# A helical minibinder against a DUF1641 protein

## The starting design

The starting design is a 69-residue minibinder that lays two helices against a helical surface of its target, a DUF1641 domain-containing protein. All structures and changes in binding described here are computed, not measured.

Target: MLKQQSHIVAPIRDELRTRALYTVGELRERGKADKEAIDKLFELIVDMTDEGLDFFFLEPLRRLNASSMMMGMAKMGIGSMLKGSKMVVHKVLKKLDDRSLSAILDFIEEIIHEPETA

Starting binder: SVIAPVLGVLSNNFSTLYDLIISAATGEASPEKLAEAMKRIEENDAKLDKLEPIAKIEDAIEDKEEKNN

In silico complex, binder last:
């Protein structure tokens, strides 16, 4: 379990975390890698990828007080990366069977952590 | 398959974004370096625009081949 190992963390919006856990639960209960499941999983993975790219590339630039030109360039680069990632993710997800779907759902649930108590 | 050239473009964009972070951290963001980075981003995005319809054709062929098996 990743919580018992050193790991990399990234923040995600509460709305995305909630939707991710709901989607994982729904798709796990259905257990079929049909078009509807693949489409929902695709949207989730794309949104998680977008959050990750923003955190790992824009946030460092914000903390370094990068110029608005550099921020704009980074946003364009992230948009391009997301465009390419969609093509790869789509091609991978089309090949999922029920067993592979289950394995991916387990992984997504494992990497999503609750915020520490407030 | 289009996956290999797409991964190449993603790798180049990753490197370009990392160069921007390094430039911000070191303060060595010359106008020439920024223009070069912008050109790489624009070229990579244009490559993806050309690859996308090819990916759709590949998907259609694969769907047809799966049906015929």
């Amino acid at each position: 379990m990743l919580k018992q190992q050193s790991h990399i963390v990234a923040p995600i919006r509460d709305e995305l975390r909630t939707r991710a856990l709901y989607t994982v639960g729904e798709l796990r209960e259905r257990g079929k890698a049909d078009k509807e499941a693949i489409d929902k999983l695709f949207e989730l993975i794309v949104d998680m990828t977008d959050e990750g790219l923003d955190f790992f590339f824009l946030e460092p630039l914000r903390r370094l007080n990068a110029s608005s030109m550099m921020m704009g360039m980074a946003k364009m680069g992230i948009g391009s990366m997301l465009k390419g990632s969609k093509m790869v993710v789509h091609k991978v997800l089309k090949k999922l069977d029920d067993r592979s779907l289950s394995a991916i759902l387990d992984f997504i649930e494992e990497i999503i952590h609750e915020p520490e108590t407030a | 398959s289009v996956i290999a050239p797409v991964l190449g473009v993603l790798s180049n964009n990753f490197s370009t974004l990392y160069d921007l972070i390094i430039s911000a951290a070191t303060g060595e963001a010359s106008p020439e370096k920024l223009a070069e980075a912008m050109k790489r981003i624009e070229e990579n995005d244009a490559k993806l625009d050309k690859l996308e319809p090819i990916a759709k054709i590949e998907d259609a062929i694969e769907d047809k081949e799966e049906k015929n098996n």

Along binder helix 1, Leu10, Phe14, Leu17, Leu20 and Ile21 cover a nonpolar stretch including target Phe57, Met73 and Met81. On binder helix 2, Leu34, Met38 and Ile41 meet a cluster of target methionines. Further along, acidic binder residues pair with target Lys83, Lys91 and Lys94. Each trial edits the running best, initially this design.

## Trial 1: V6L+E42L

The V6L+E42L substitutions are predicted to be about neutral for affinity and are not kept. Binder residue 6 trades target Gly84 for Met87 and Val88, while residue 42 only grazes target Met76 in either form.

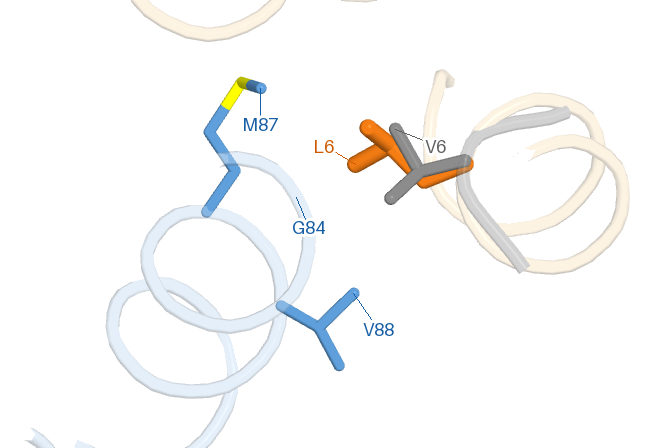
V6L beside target Gly84, Met87 and Val88, with the old side chain gray, the new one orange and target residues blue. Throughout, dashed lines are the polar contacts of just the one model drawn; the discussion ignores those that don't recur across predictions.

## Trial 2: D59H+D63Y

Predicted affinity for the D59H+D63Y variant goes down. The binder's aspartates form salt bridges with target Lys91 and Lys94 and a hydrogen bond with His90. Their replacements offer only packing of His59 against target Lys94. Removing negative charge beside these lysines is the likely cost.

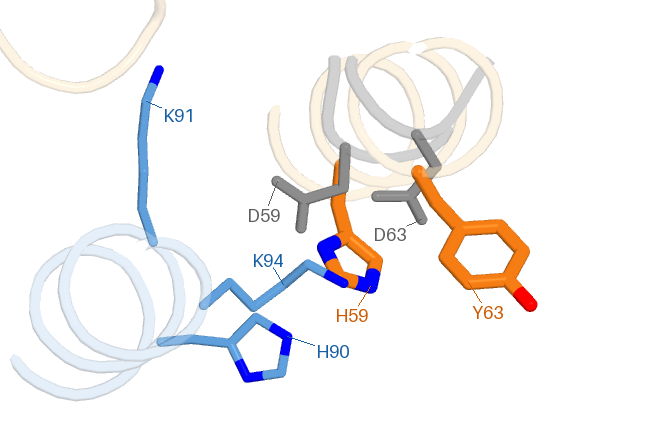
D59H+D63Y beside target His90, Lys91 and Lys94.

## Trial 3: D59E

Introduced into the running best, D59E produces no net change in modelled binding. The longer acid keeps the hydrogen bond to target His90 but loses the bridge to Lys91, suggesting that this particular bridge is dispensable.

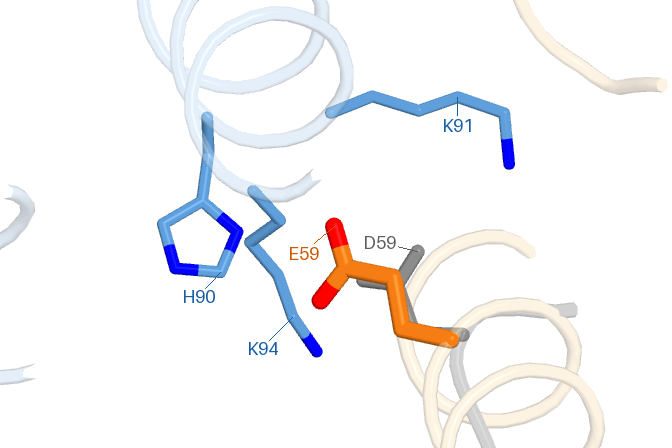
D59E near target His90, Lys91 and Lys94.

## Trial 4: L48E

Next to the running best, the L48E variant is expected to bind about equally well. Glutamate preserves leucine's packing and hydrogen-bonds to target Ser80 and the Gly84 backbone. Binder Asp45 meanwhile loses its hold on that serine, perhaps cancelling the gain.

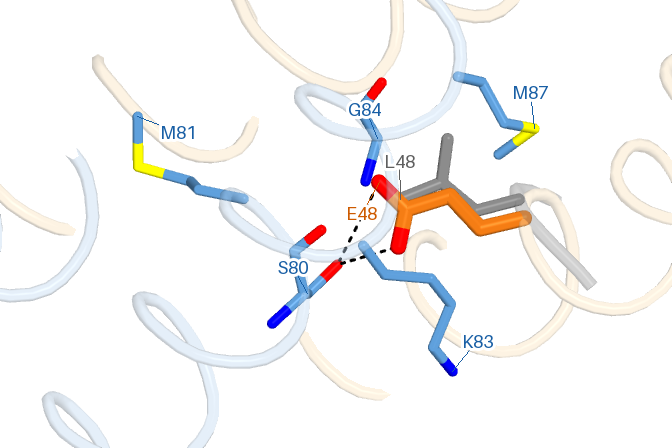
L48E with target Ser80, Lys83, Gly84 and Met87.

## Trial 5: L34E+D49A

L34E+D49A is predicted to disfavor binding. Binder residue 34 keeps target Met73 but loses Met70, and residue 49 gives up its salt bridge to target Lys83. Either the charge placed among methionines or the missing ion pair could be responsible.

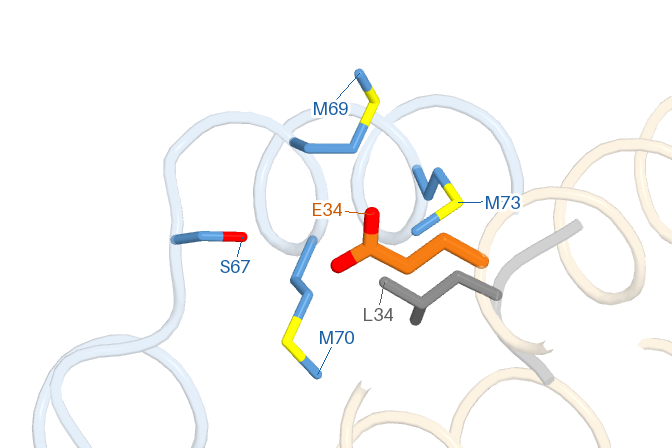
L34E beside target Met69, Met70 and Met73.

## Trial 6: L20Y+L48M

Compared with the running best, L20Y+L48M has roughly equivalent computed binding. Binder Tyr20 exchanges target Ala74 for Met70, while binder Met48 retains leucine's partners except target Ser80. Contacts elsewhere both form and break, apparently in balance.

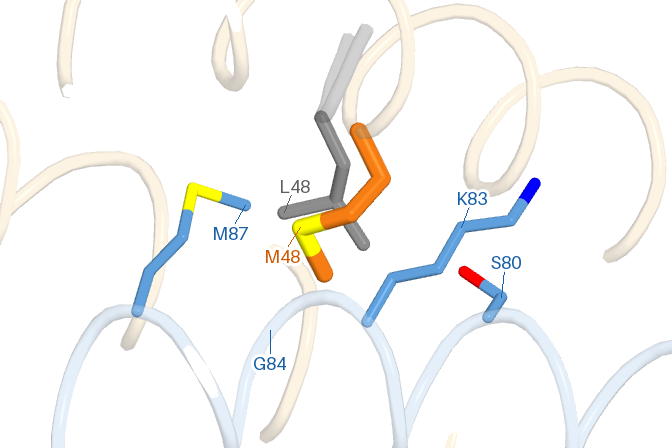
L48M near target Ser80, Lys83, Gly84 and Met87.

## Trial 7: S11L+L17M

The S11L+L17M substitutions leave predicted affinity essentially unchanged. Binder residue 11 makes no lasting contact either way. Binder Met17 still covers target Phe57, Ala74 and Gly77, and reaches Ile78 instead of Met81, so a similarly sized nonpolar chain seems acceptable.

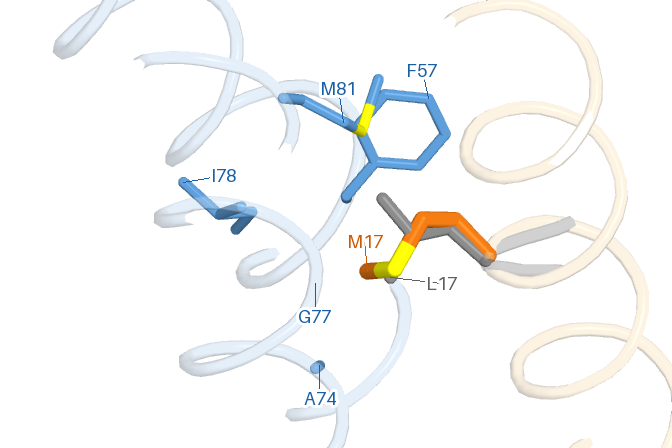
L17M among target Phe57, Ala74, Gly77, Ile78 and Met81.

## Trial 8: Y18R+S23A

Predicted affinity for Y18R+S23A goes up, and this variant replaces the start as the running best. Before and after, binder residues 18 and 23 merely brush target Phe57 and Met70, respectively. The contacts do not explain the gain, and neither edit can be credited alone.

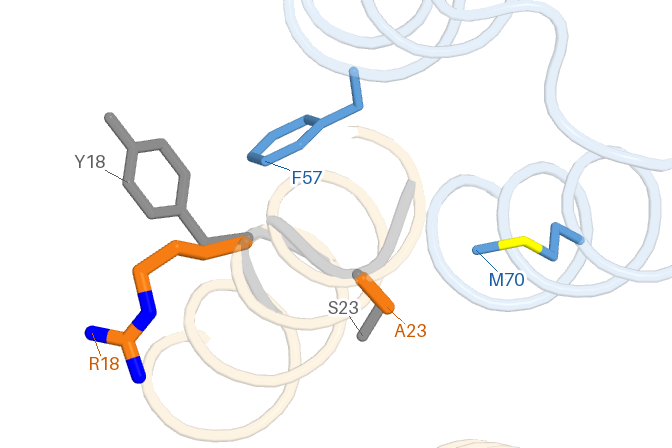
Y18R+S23A beside target Phe57 and Met70.

## Trial 9: S30T

Added to the running best, S30T produces no net change in predicted binding and is not kept. This binder loop position has no stable target contact, although its neighbor Ala29 now meets target Met70.

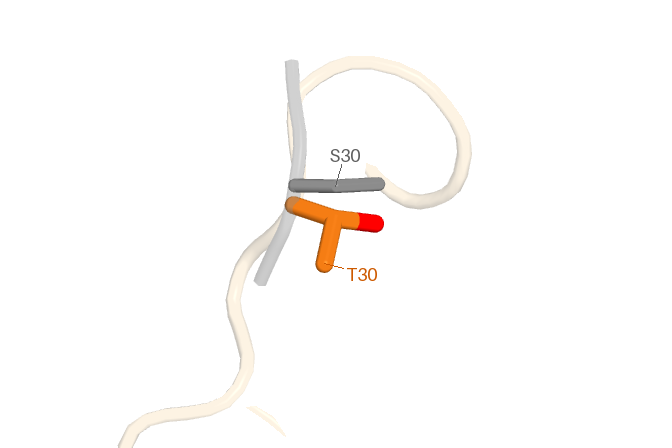
S30T, with no target residue near enough to draw.

## Trial 10: L10Y+I41Q

Next to the running best, L10Y+I41Q is predicted to bind far worse. Binder Tyr10 hydrogen-bonds to target Ser85 but leaves Gly84. Binder Gln41 hydrogen-bonds to the backbone of target Met73 but leaves Met76 and Gly77. The new polar bonds apparently cannot replace close nonpolar packing.

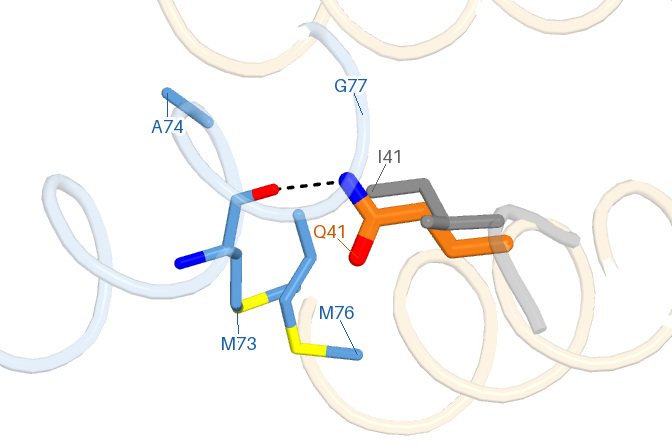
I41Q with target Met73, Ala74, Met76 and Gly77.

## Trial 11: I21M+M38V

Within the binding region, I21M+M38V disfavors modelled binding. Binder Met21 retains isoleucine's partners, but the shorter Val38 no longer reaches target Met76, and binder Ile41 loses target Met73. Thinner packing on the methionines is a plausible cause, though I21M may contribute.

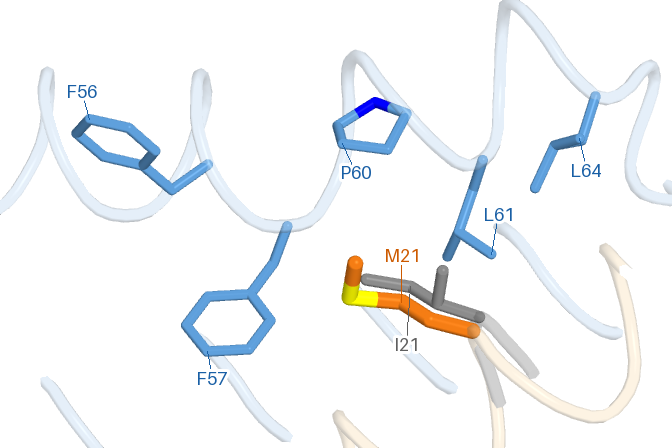
I21M beside target Phe57, Pro60 and Leu61.

## Trial 12: N13F+I21Y

Set against the running best, N13F+I21Y has far worse predicted binding. Binder Phe13 gains nonpolar contacts but lacks the hydrogen bond to target Ser80. Binder Tyr21 bonds to the backbone of target Phe57 and loses Pro60. Binder Leu17 and Ile41 both leave target Gly77, suggesting that the added bulk disturbs how the helices sit.

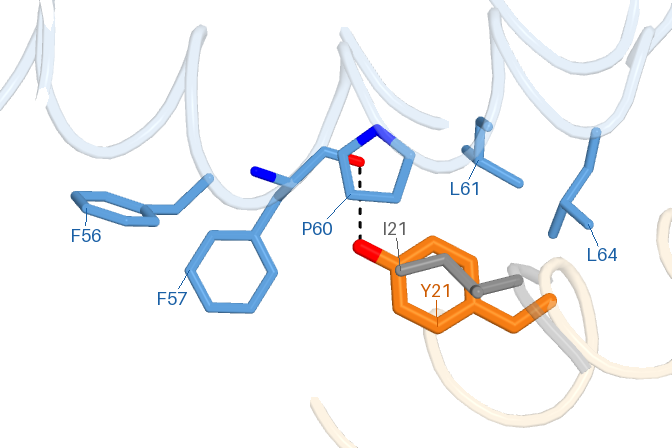
I21Y near target Phe57, Pro60 and Leu61.

## Trial 13: T16V+D63E

The T16V+D63E substitutions are about neutral for computed affinity. Binder residue 16 has no persistent target partner, and Glu63 preserves the salt bridge to target Lys94. Either acid seems to suit this flexible lysine.

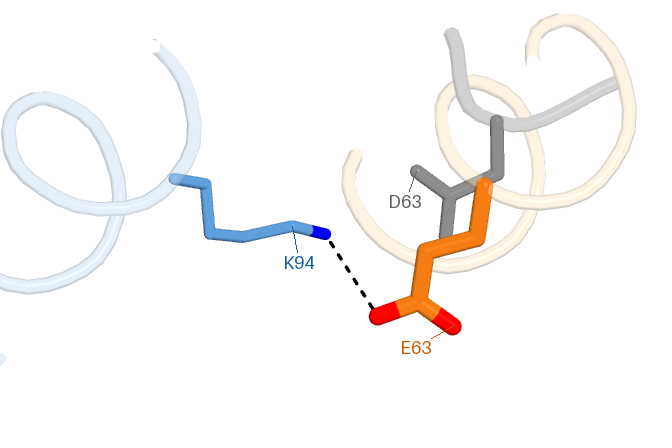
D63E beside target Lys94.

## Trial 14: V6M

Predicted affinity for the V6M variant falls. Binder residue 6 shifts from target Gly84 to Met87 while keeping Val88, and binder Asp59 loses its hydrogen bond to target His90. Leucine reaches the same partners in trial 1 without a net penalty, so the local contacts alone do not explain the drop.

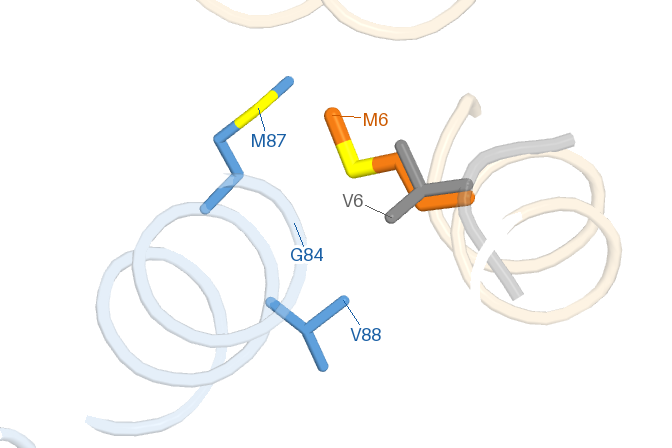
V6M with target Gly84, Met87 and Val88.

## Trial 15: L17G+M38K

Introduced into the running best, L17G+M38K produces a loss in predicted binding. Binder Leu17 spans target Phe57, Ala74, Gly77 and Met81, whereas glycine hardly reaches Phe57 and may also loosen the helix. Binder Lys38 loses target Met76 and brings charge to a nonpolar patch. Both edits could contribute.

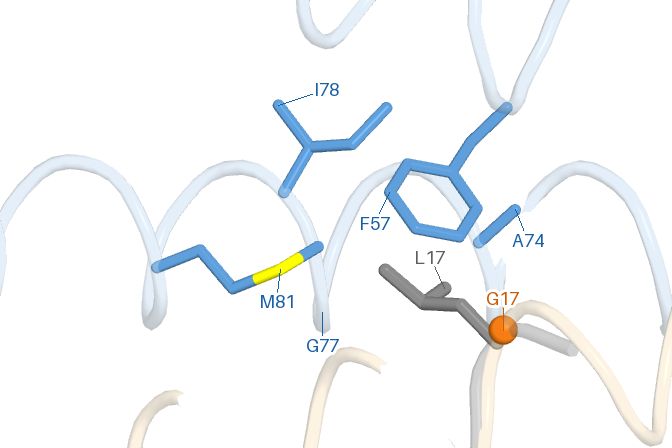
L17G among target Phe57, Ala74, Gly77 and Met81.

## Trial 16: L17P+E58R

Next to the running best, L17P+E58R is expected to bind far worse. No reliable bound arrangement emerges, so new contacts cannot be assigned. Proline probably disrupts binder helix 1, and arginine reverses the charge that pairs with target Lys91.

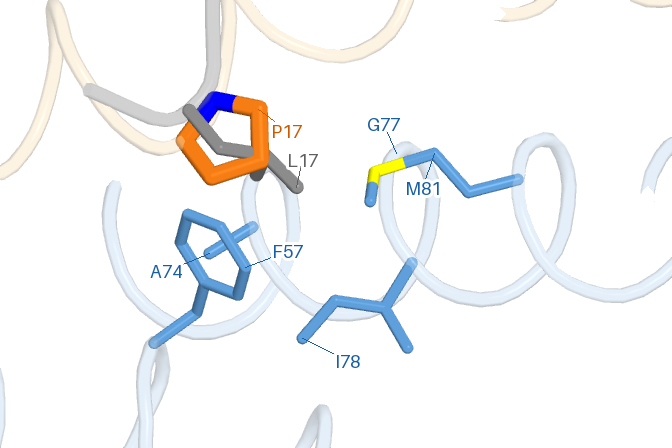
L17P with target Phe57, Ala74, Gly77 and Met81.

## Trial 17: I41L

I41L is predicted to favor binding and joins Y18R+S23A in the running best. Leucine keeps target Met73 and Met76 but not Gly77. Binder Glu42 and Ala55 pick up target Met76 and Met87, respectively, and binder Asn13 moves its hydrogen bond from target Ser80 to the Gly77 backbone. Leucine branches further from the backbone than isoleucine, which may suit both the helix and the methionine surface.

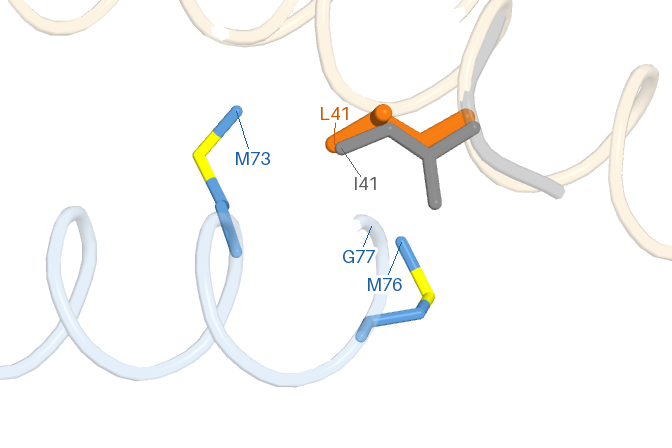
I41L beside target Met73, Met76 and Gly77.

## Trial 18: N13L+A37L

Weighed against the running best, N13L+A37L has better computed binding, and both edits are carried forward. Binder Leu13 gives up a hydrogen bond and rests against target Ser80 and Met81, while residue 37 still only skims target Met73. Binder Leu20 also gains target Leu61. Broader nonpolar packing may explain the gain, but neither edit is tested alone.

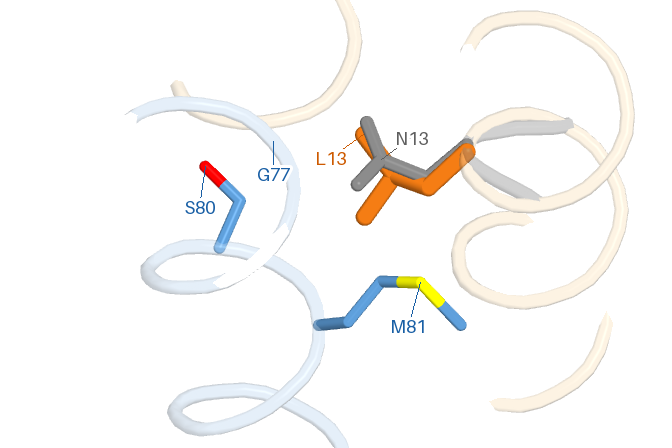
N13L near target Gly77, Ser80 and Met81.

## Trial 19: D45P

The D45P substitution reduces predicted affinity. It removes the binder's hydrogen bond to target Ser80 and one of its salt bridges to Lys83. Proline may also distort helix 2, and a new bridge from binder Glu52 to that lysine apparently fails to compensate.

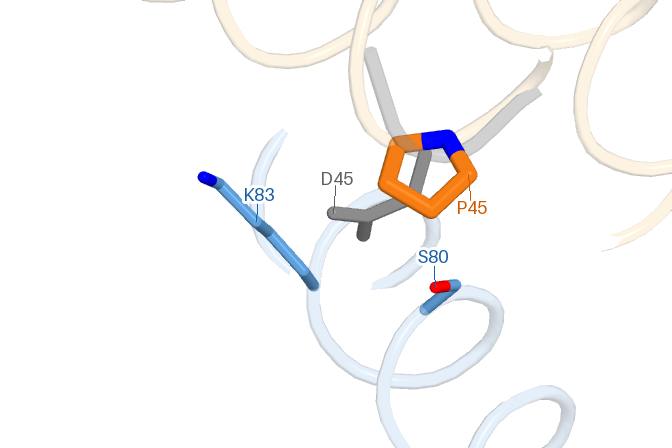
D45P beside target Ser80 and Lys83.

## The final design

The overall best is Y18R+S23A+I41L+N13L+A37L. It is predicted to bind far better than the start, with a confidently modelled interface.

Final binder: SVIAPVLGVLSNLFSTLRDLIIAAATGEASPEKLAELMKRLEENDAKLDKLEPIAKIEDAIEDKEEKNN

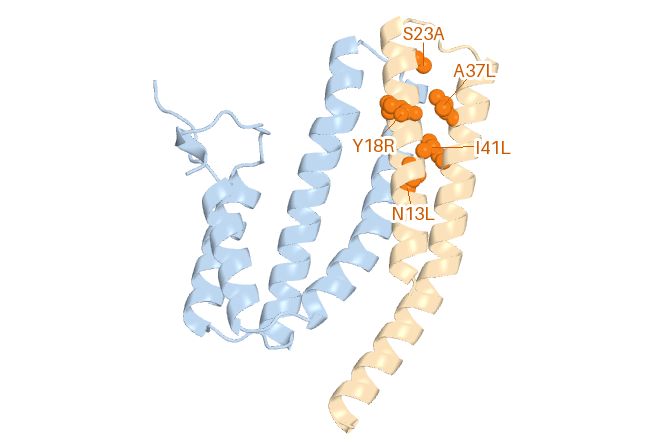
The final complex, with the target pale blue, the binder pale orange and side chains that differ from the start as orange spheres.

## What this target wants from a binder

The predictions favor a nonpolar core on intact helices. Binder Leu10, Phe14, Leu17, Leu20 and Ile21 cover the surface around target Phe57, Ala74 and Met81, while binder Leu34, Met38 and Leu41 gather around target Met73. Leucine is preferred to isoleucine at binder position 41, and valine to methionine at 6. Binder Leu13 with Leu37, and Arg18 with Ala23, are favored as pairs.

Beyond the core, the predictions favor keeping acids opposite lysines: binder positions 45 and 49 face target Lys83, and binder positions 58, 59, 62 and 63 face target Lys91 or Lys94. Either acid serves at 59 and 63, and binder position 48 accepts leucine, methionine or glutamate.

Judging mostly from paired edits, the changes to avoid are polar or smaller residues in the core, added aromatic bulk at binder positions 10, 13 and 21, removal of the lysine-facing acids, and proline at contact positions within either helix.